The target is a DUF1249 domain-containing protein from a Gammaproteobacteria bacterium.

Target sequence: MLALTQVSRQLAPAMLLGNRPLGLGALIDVYERNYAFLWRLFGHALREPGWHVSHSPVNGELHIEVERRSAFTTVLRMTYLFPEEGDSEAEPDLIVNLYDDARVAEVVHWSQRYGTCCEAPGGFADCWRRNCVLGKWLQFLADSHHGPMQARTAGRPPF

Starting minibinder: DEAEKFKKKAEELKKSADGKGSSTRKFIARNVLMFIELAEKTKDPEEAKEQLKEIKKAIAKYLQ

The predicted pose of the binder on its target:
Amino acid sequence: MLALTQVSRQLAPAMLLGNRPLGLGALIDVYERNYAFLWRLFGHALREPGWHVSHSPVNGELHIEVERRSAFTTVLRMTYLFPEEGDSEAEPDLIVNLYDDARVAEVVHWSQRYGTCCEAPGGFADCWRRNCVLGKWLQFLADSHHGPMQARTAGRPPF
Amino acid sequence: DEAEKFKKKAEELKKSADGKGSSTRKFIARNVLMFIELAEKTKDPEEAKEQLKEIKKAIAKYLQ
């Protein structure tokens, strides 16, 4: 919770400080980097639909559910459970569409505990924020020394 | 002027029937429309011109 909340706040659009928003090219670069980063971190799991879990010795549990929506679109639902957190919302923390034919990833939802929920199409500021938060969150996961993703066949995801 | 051409192209692609890659093209078209709207609200003509150049590049790369 703390890392994503702090990252989201730090990524508030720079245009509020008189800076112009980055152009479409910058946003597309974010989509492309996130796609590559997701595959680098989760490659094997992204090929197997279903629920996967990974444990960090220093943080918590990463839960992902992989859905093959179509030949070119994969939906990734994710949540992170820190050891000192109780149960929270039933919704996943992040929902990401992977567009495999263009190799881009889009955050379509992230929970209110990580900032503003963005289920509806938002403006540039919301789109920029939620997709940059994914990038920072993936870096947090990379730094958390997670073990291999393990498929789960019993029970249900915590979202 | 040129923004209007891109807007019409993006709207057409957004409305197109589903096919291979249609979800990706709708996603990109939605982003193009978002930036056309930003460019239309921009007071600085040079900034608007730069944004339209980026829109043109994205259309060429993803909406062929």
């Amino acid at each position: 919770m703390l890392a994503l909340t702090q990252v989201s706040r730090q990524l508030a659009p720079a245009m509020l400080l008189g800076n112009r928003p980055l152009g479409l090219g910058a946003l597309i670069d974010v989509y492309e980097r996130n796609y590559a980063f997701l595959w680098r971190l989760f490659g094997h799991a992204l090929r197997e639909p279903g629920w996967h879990v990974s444990h960090s010795p220093v943080n918590g549990e990463l839960h992902i559910e992989v859905e093959r929506r179509s030949a070119f679109t994969t939906v990734l639902r994710m949540t992170y459970l820190f050891p000192e957190e109780g149960d929270s919302e039933a919704e996943p923390d992040l929902i990401v569409n992977l567009y495999d034919d263009a190799r881009v990833a889009e955050v379509v939802h992230w929970s209110q505990r990580y900032g503003t929920c963005c289920e509806a199409p938002g403006g540039f500021a919301d789109c920029w924020r939620r997709n940059c938060v994914l990038g920072k969150w993936l870096q947090f996961l990379a730094d958390s020394h997670h073990g291999p993703m393990q498929a789960r066949t019993a029970g249900r995801p915590p979202f | 002027d040129e923004a209007e051409k891109f807007k019409k192209k993006a709207e057409e692609l957004k409305k197109s029937a589903d096919g291979k890659g249609s979800s990706t093209r709708k996603f990109i078209a939605r982003n193009v429309l978002m930036f056309i709207e930003l460019a239309e609200k921009t007071k600085d003509p040079e900034e608007a011109k730069e944004q339209l150049k980026e829109i043109k590049k994205a259309i060429a790369k993803y909406l062929q």

All structures and effects on binding described here are computed predictions, not measurements.

Q: In the first trial, does the binder swap Met34→Thr/Phe35→Tyr improve complementarity with the target? Both residues sit in helix 2 and touch target Phe124, and Phe35 also meets target Gly23, Leu24 and Leu27.

A: No, predicted binding worsens, and the starting design remains the incumbent, the best so far. Thr34 touches target Gly123 and Phe124, and binder Arg30 reaches target Pro121, but Tyr35 loses Leu27. Two added hydroxyls may suit this greasy patch poorly.

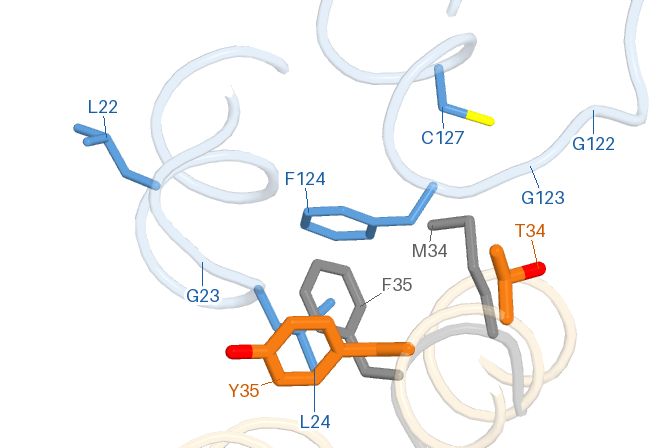
Met34→Thr/Phe35→Tyr near target Leu24 and Phe124, with old side chains in gray, new ones in orange and target residues in blue. The close-ups each come from a single predicted structure, whose polar contacts are dashed; only those that persist from model to model count as bonds in the text.

Q: How does Thr24→His/Phe27→Tyr change binding? In helix 2, Thr24 touches target Tyr99 and hydrogen-bonds to target Asp101, while Phe27 lies against target Tyr31, Tyr99, Val104 and Glu106.

A: It erodes predicted binding severely and is dropped. The binder can no longer be placed reliably, so its new contacts are unknown. One or both larger side chains may crowd the area around target Tyr99.

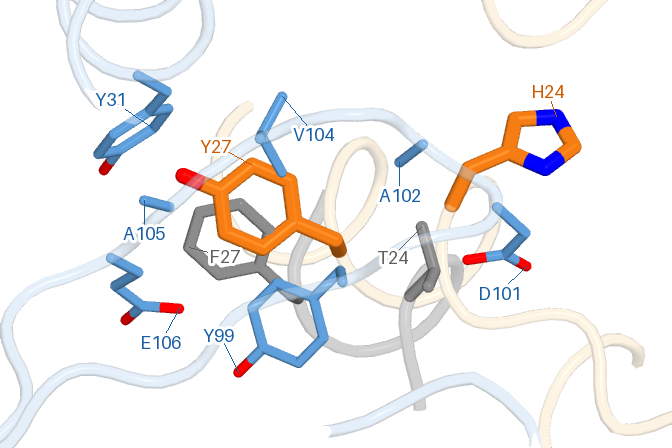
Thr24→His/Phe27→Tyr near target Tyr31, Tyr99 and Asp101.

Q: Does Asp1→Ser disrupt association with the target? Asp1, at the binder's N-terminus, makes no lasting contact with it.

A: No, predicted association is promoted, and this design becomes the incumbent. Ser1 also stays clear of the target, so contacts do not explain the gain.

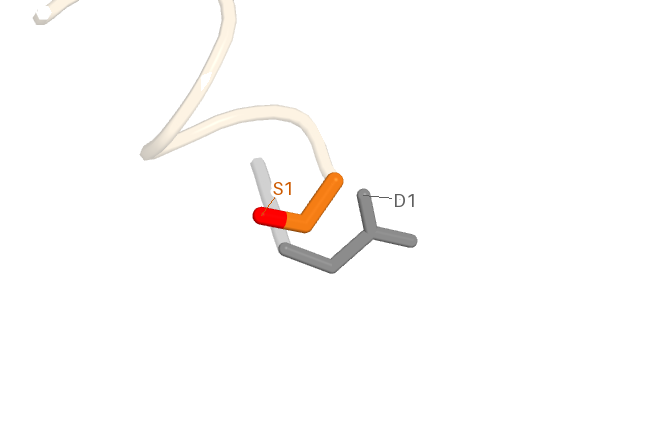
Asp1→Ser, with no target residue near enough to draw.

Q: Does Thr24→Ser/Ala58→Val improve the fit? Thr24 touches target Tyr99 and bonds to target Asp101, while Ala58, in helix 3, only grazes target Leu24 and Ile28.

A: Yes, predicted binding improves, and both swaps join the incumbent. Ser24 keeps the Tyr99 contact and the hydrogen bond with a smaller side chain. Val58 settles against Leu24 and Ile28, and binder Tyr62 gains target Val104. Valine plausibly fills a hydrophobic gap, though either swap could be responsible.

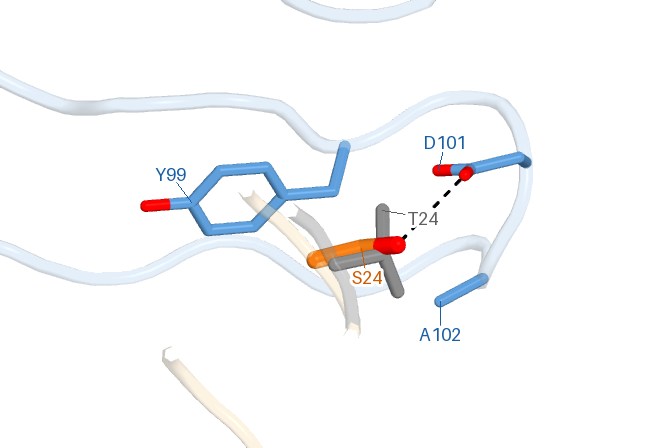
Thr24→Ser near target Tyr99, Asp101 and Ala102.

Q: What does Lys14→Leu/Ser23→Glu do to binding? Lys14, in helix 1, is away from the target, and Ser23, in helix 2, rests on target Tyr99.

A: It boosts predicted binding, and both swaps are carried forward. Glu23 keeps Tyr99, hydrogen-bonds to target Ser70 and Thr73, and lies against the latter, while binder Arg30 loses a contact with target Pro121. Glutamate's reach toward those strand hydroxyls may help. Leu14 makes no target contact but could contribute by stabilizing its helix.

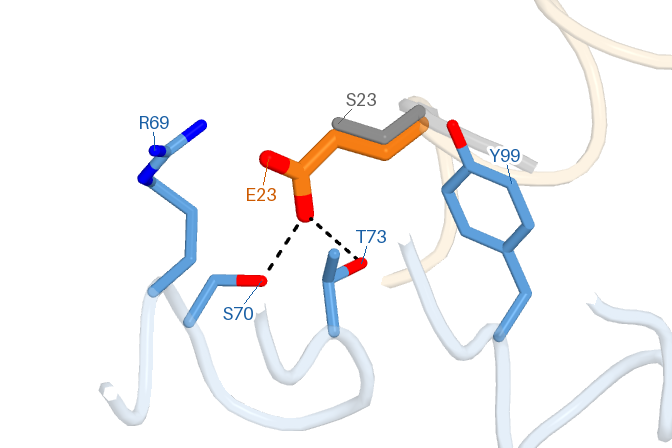
Ser23→Glu near target Ser70, Thr73 and Tyr99.

Q: Does Val32→Trp disrupt association? Val32, in helix 2, just brushes target Leu24.

A: Yes, predicted association is badly disrupted, and the incumbent stays. Trp32 finds no stable target contact. In helix 3, binder Glu54 loses its hydrogen bond to the backbone of target Leu24, and Val58 loses target Ile28. The bulky ring probably disturbs how the binder's helices fit together.

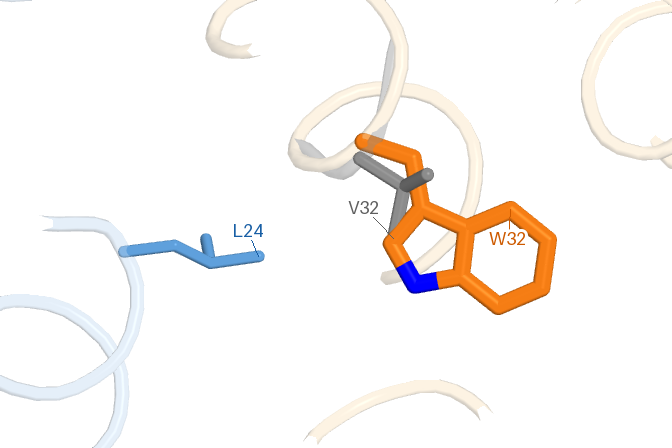
Val32→Trp near target Leu24.

Q: Does Phe35→Ile/Tyr62→Phe improve complementarity? Phe35 covers target Gly23, Leu24, Leu27 and Phe124. Tyr62, in helix 3, touches target Ile28, Ala102 and Val104 and hydrogen-bonds to target Glu32.

A: No, predicted binding is about unchanged, so neither swap is kept. Ile35 retains only Leu24 and Phe124, and Phe62 keeps its packing without the hydrogen bond. Binder Val58 loses target Ile28, while binder Gln51 gains a bond to the backbone of target Leu24. The lost contacts may matter little, or the new bond may offset them.

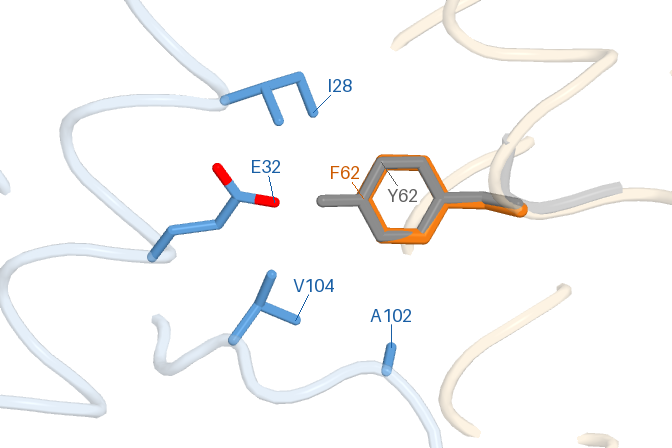
Tyr62→Phe near target Ile28, Glu32, Ala102 and Val104.

Q: How does Met34→Glu/Phe35→Leu affect binding? Met34 lies on target Gly123 and Phe124, next to Phe35 on its patch around target Leu24.

A: It erodes predicted binding, and the incumbent stands. Glu34 hardly reaches Gly123 and Phe124, and Leu35 touches only target Leu24 and Phe124. A carboxylate is probably a poor substitute for methionine against an aromatic ring, although leucine may share the blame.

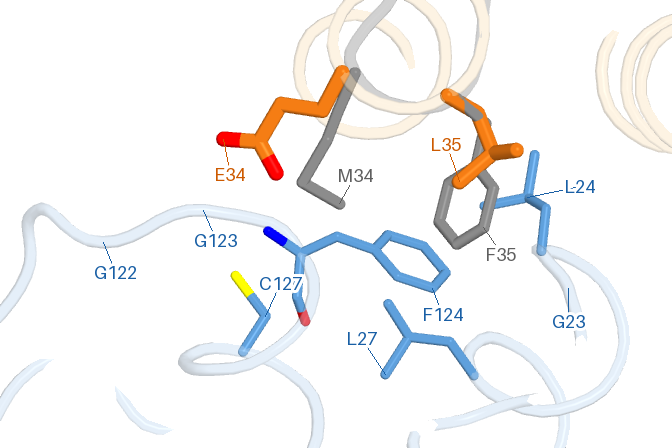
Met34→Glu/Phe35→Leu near target Leu24, Gly123 and Phe124.

Q: Does Ile28→Val/Asn31→Gln, in helix 2, disrupt association? Binder Ile28 skims the target's own Ile28, and Asn31 both touches and hydrogen-bonds to target Tyr31.

A: No, predicted association is essentially unaffected, and the incumbent is retained. Val28 falls out of contact, Gln31 preserves both interactions with Tyr31, and binder Arg30 loses its salt bridge to target Glu106. The longer amide seems to do the same job, and the salt bridge may add little.

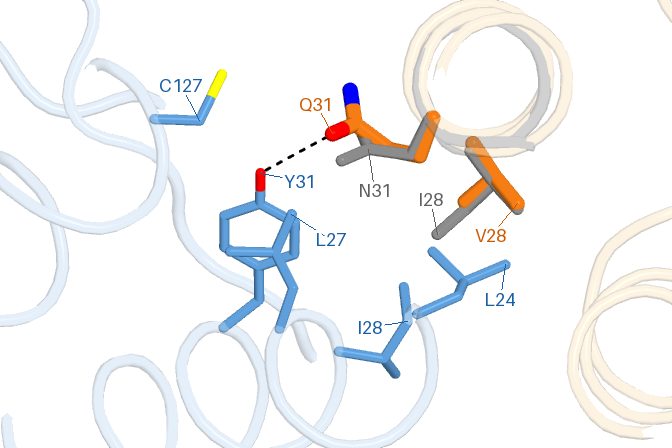
Ile28→Val/Asn31→Gln near target Ile28 and Tyr31.

Q: Does Glu23→Lys/Glu47→Gln improve the match to the target? Glu23 bonds to target Ser70 and Thr73 and touches target Tyr99. Glu47, in helix 3, rests against target Arg20.

A: No, predicted binding stays much the same, and the swaps are set aside. Lys23 keeps only Tyr99, Gln47 leaves Arg20, and binder Glu54 loses its bond to the backbone of target Gly25. Glutamate's hydrogen bonds at position 23 therefore look dispensable, at least while a long side chain still covers Tyr99.

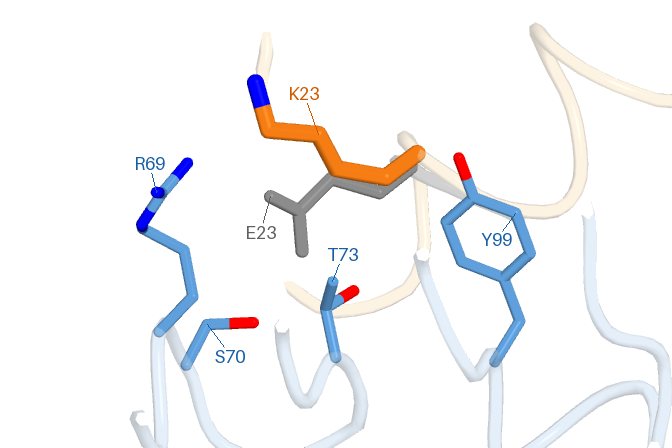
Glu23→Lys near target Arg69, Ser70, Thr73 and Tyr99.

Q: How does binding respond to Glu23→Gly/Phe35→Leu? Glu23 engages target Ser70, Thr73 and Tyr99, and Phe35 spans target Gly23, Leu24, Leu27 and Phe124.

A: Predicted binding erodes, so the incumbent stays. Gly23 of the binder scarcely touches Thr73 and Tyr99, and Leu35 again keeps just Leu24 and Phe124, although binder Met34 gains target Cys127. Glycine may cost both packing and helix stability, but leucine has now appeared in two setbacks and cannot be cleared.

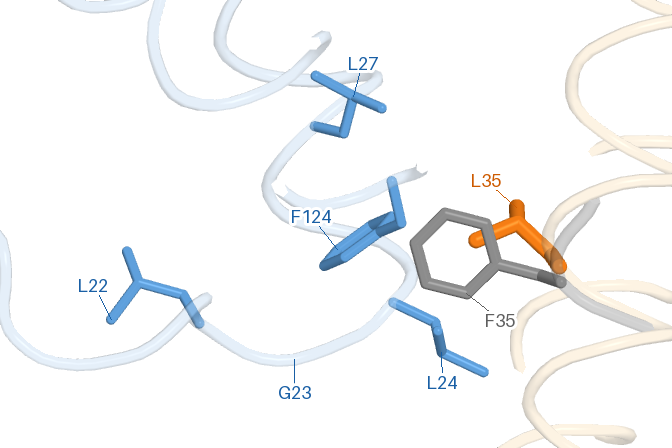
Phe35→Leu near target Gly23, Leu24, Leu27 and Phe124.

Q: Does Glu23→Asp/Phe27→Leu disrupt association? Glu23 bonds to target Ser70 and Thr73, and Phe27, one turn along, sits among target Tyr31, Tyr99, Val104 and Glu106.

A: Yes, predicted association is disrupted, and the pair is discarded. Asp23 keeps the Thr73 bond and touches Tyr99 but misses Ser70, and Leu27 loses Val104. Binder Lys20 and Phe35 lose target Phe72 and Leu27 respectively, while Met34 gains target Cys127. Since lysine at 23 did without the Ser70 bond, incomplete filling at 27 is the likelier cause.

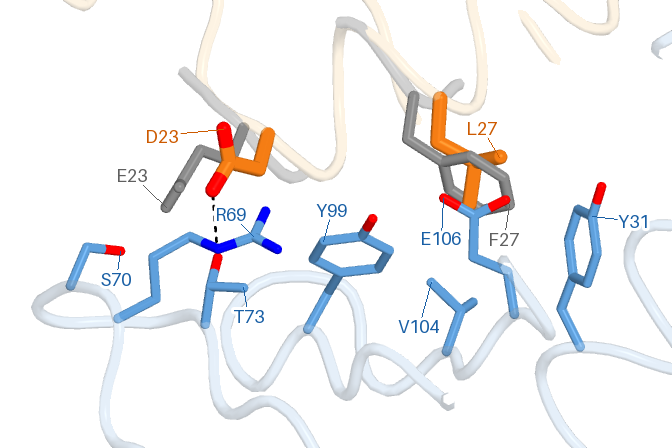
Glu23→Asp/Phe27→Leu near target Ser70, Thr73, Tyr99 and Val104.

Q: Does Gly21→Ser/Phe27→Trp improve complementarity? Gly21, in the loop before helix 2, lightly touches target Phe72 and Asp101. Phe27 occupies the site formed by target Tyr31, Tyr99, Val104 and Glu106.

A: No, predicted binding worsens, leaving the incumbent in place. Trp27 keeps all those partners and adds target Ile28, and binder Ser22 gains a hydrogen bond to Asp101. However, Ser21 loses touch with the target, and binder Lys20 loses Phe72. Added contacts need not mean a better fit: the larger ring or the loss of flexible glycine may displace the loop.

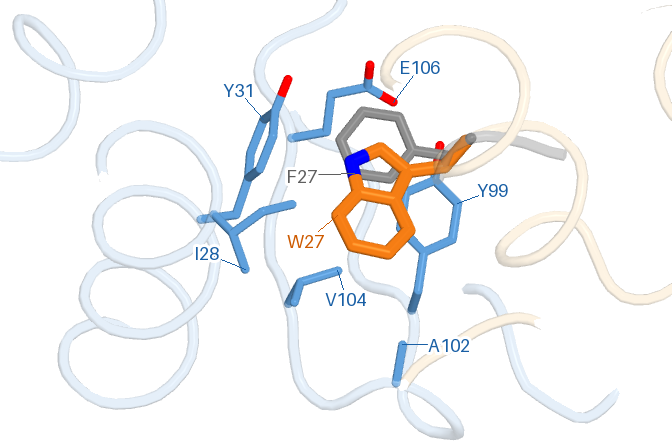
Phe27→Trp near target Ile28, Tyr31, Tyr99 and Val104.

Q: How does Phe27→Ile/Ile55→Met change binding? Phe27 contacts target Tyr31, Tyr99, Val104 and Glu106, while Ile55, in helix 3, leans on target Leu24.

A: It erodes predicted binding sharply and is rejected. Met55 still touches Leu24, but Ile27 loses Tyr31 and Val104. Binder Lys20, Glu23 and Phe35 lose target Phe72, Ser70 and Leu27 respectively. A new salt bridge from Glu23 to target Arg69 and a Met34 contact with target Cys127 do not compensate. Branched isoleucine probably cannot span the site as a flat ring does, though Met55 may also contribute.

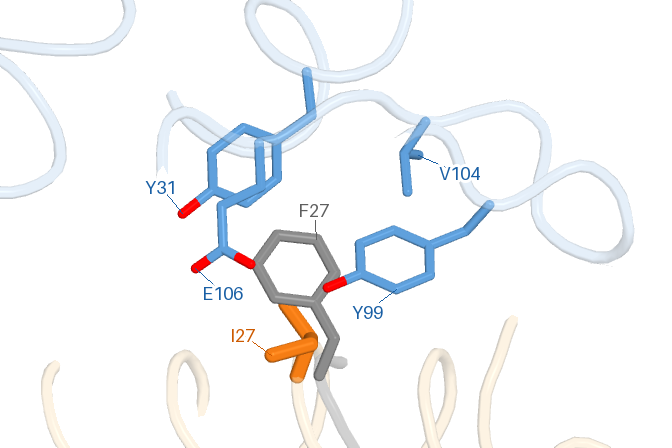
Phe27→Ile near target Tyr31, Tyr99, Val104 and Glu106.

Q: Does Phe35→Gly/Tyr62→Phe disrupt association? Phe35 covers the patch around target Leu24 and Phe124, and Tyr62 lies on target Ile28, Ala102 and Val104 while bonding to target Glu32.

A: No, predicted association is largely unaffected, and the incumbent carries on. Gly35 merely brushes Leu24, and Phe62 again keeps its packing without the bond. Binder Arg30 loses its salt bridge to target Glu106, and Met34 gains target Cys127. Neither the ring at 35 nor the hydroxyl at 62 appears essential.

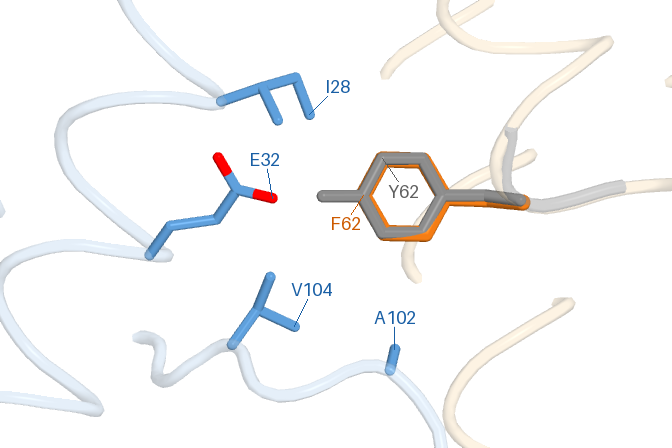
Tyr62→Phe beside target Ile28, Glu32, Ala102 and Val104.

Q: Does Phe35→Ala on its own improve the fit? The outgoing ring touches target Gly23, Leu24, Leu27 and Phe124.

A: No, predicted binding is roughly unchanged, and Phe35 stays. Ala35 touches only Leu24, while binder Met34 again reaches target Cys127. This isolated swap suggests that the ring contributes little, so the earlier setbacks involving position 35 may reflect the accompanying swaps or a poor fit of tyrosine and leucine.

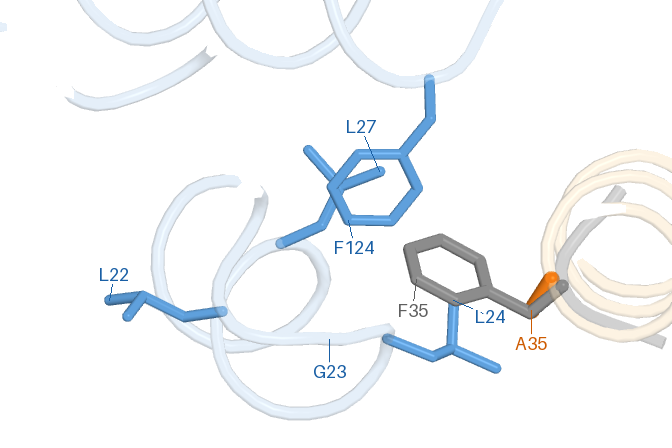
Phe35→Ala near target Gly23, Leu24, Leu27 and Phe124.

Q: What does Lys20→Ser/Leu38→Val do to binding? Lys20, in the loop, lies against target Ala71 and Phe72, and Leu38, in helix 2, touches target Phe124.

A: It leaves predicted binding about as is, and the incumbent remains. Ser20 only grazes Phe72, while Val38 holds on to Phe124. Binder Met34 gains target Cys127, and Phe35 loses target Leu27. The loop contact seems minor, which suggests that its loss alone did not cause the setbacks involving position 27.

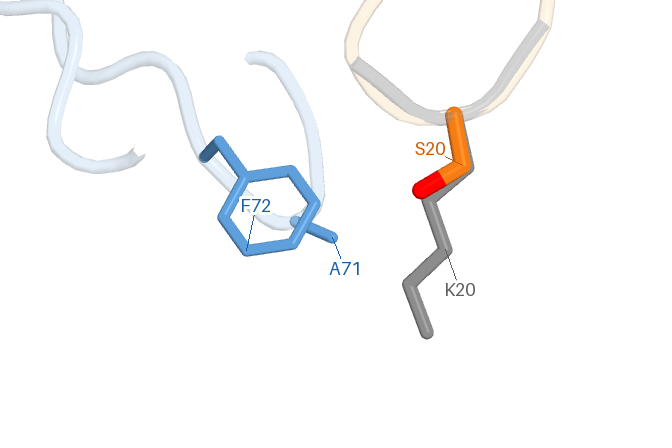
Lys20→Ser near target Ala71 and Phe72.

Q: Does Asn31→Val disrupt association? Asn31 rests against target Tyr31 and hydrogen-bonds to it.

A: No, predicted association is practically unaffected, and the swap is not adopted. Val31 packs against the tyrosine without a hydrogen bond. With glutamine also tolerated here, covering the ring may be enough.

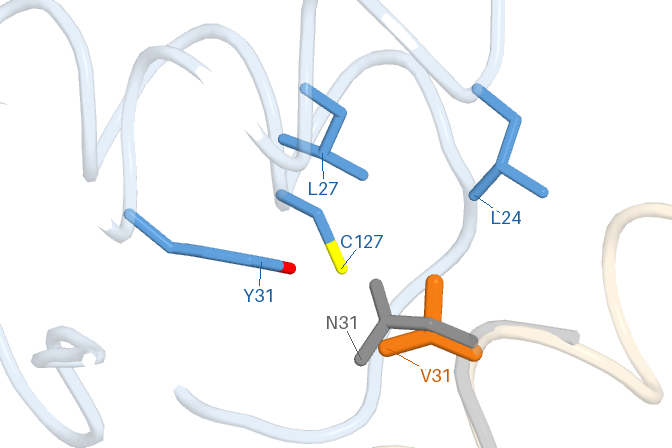
Asn31→Val near target Leu27 and Tyr31.

The best design overall carries Asp1→Ser/Lys14→Leu/Ser23→Glu/Thr24→Ser/Ala58→Val. It is predicted to bind far better than the starting design, with a confidently modelled interface.

Final sequence: SEAEKFKKKAEELLKSADGKGSESRKFIARNVLMFIELAEKTKDPEEAKEQLKEIKKVIAKYLQ

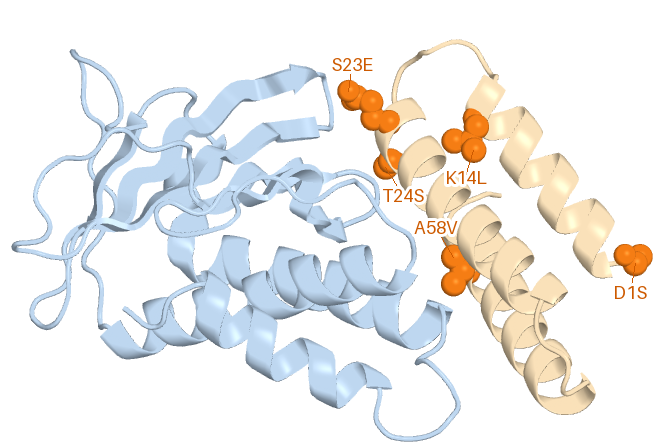
The final complex, with the target in pale blue, the binder in pale orange and side chains that differ from the start as orange spheres.

The predictions favor a binder that presents helices 2 and 3 to this target, with phenylalanine at binder position 27 among target Tyr31, Tyr99, Val104 and Glu106. Every replacement there fared worse, though always alongside another swap. Nearby, they favor a small hydroxyl side chain at 24 for target Asp101 and a long side chain at 23 over target Tyr99. On helix 3, they favor valine at 58 against target Leu24 and Ile28, and an aromatic ring at 62. Nonpolar residues at 34 and 38 suit target Phe124.

Binder positions 20, 31 and 35 look more forgiving, and several hydrogen bonds and the Arg30 salt bridge appear optional. The clearest thing to avoid is tryptophan at 32. On the weaker evidence of paired swaps, the predictions also disfavor histidine at 24, glycine at 23, polar residues at 34 and leucine or tyrosine at 35.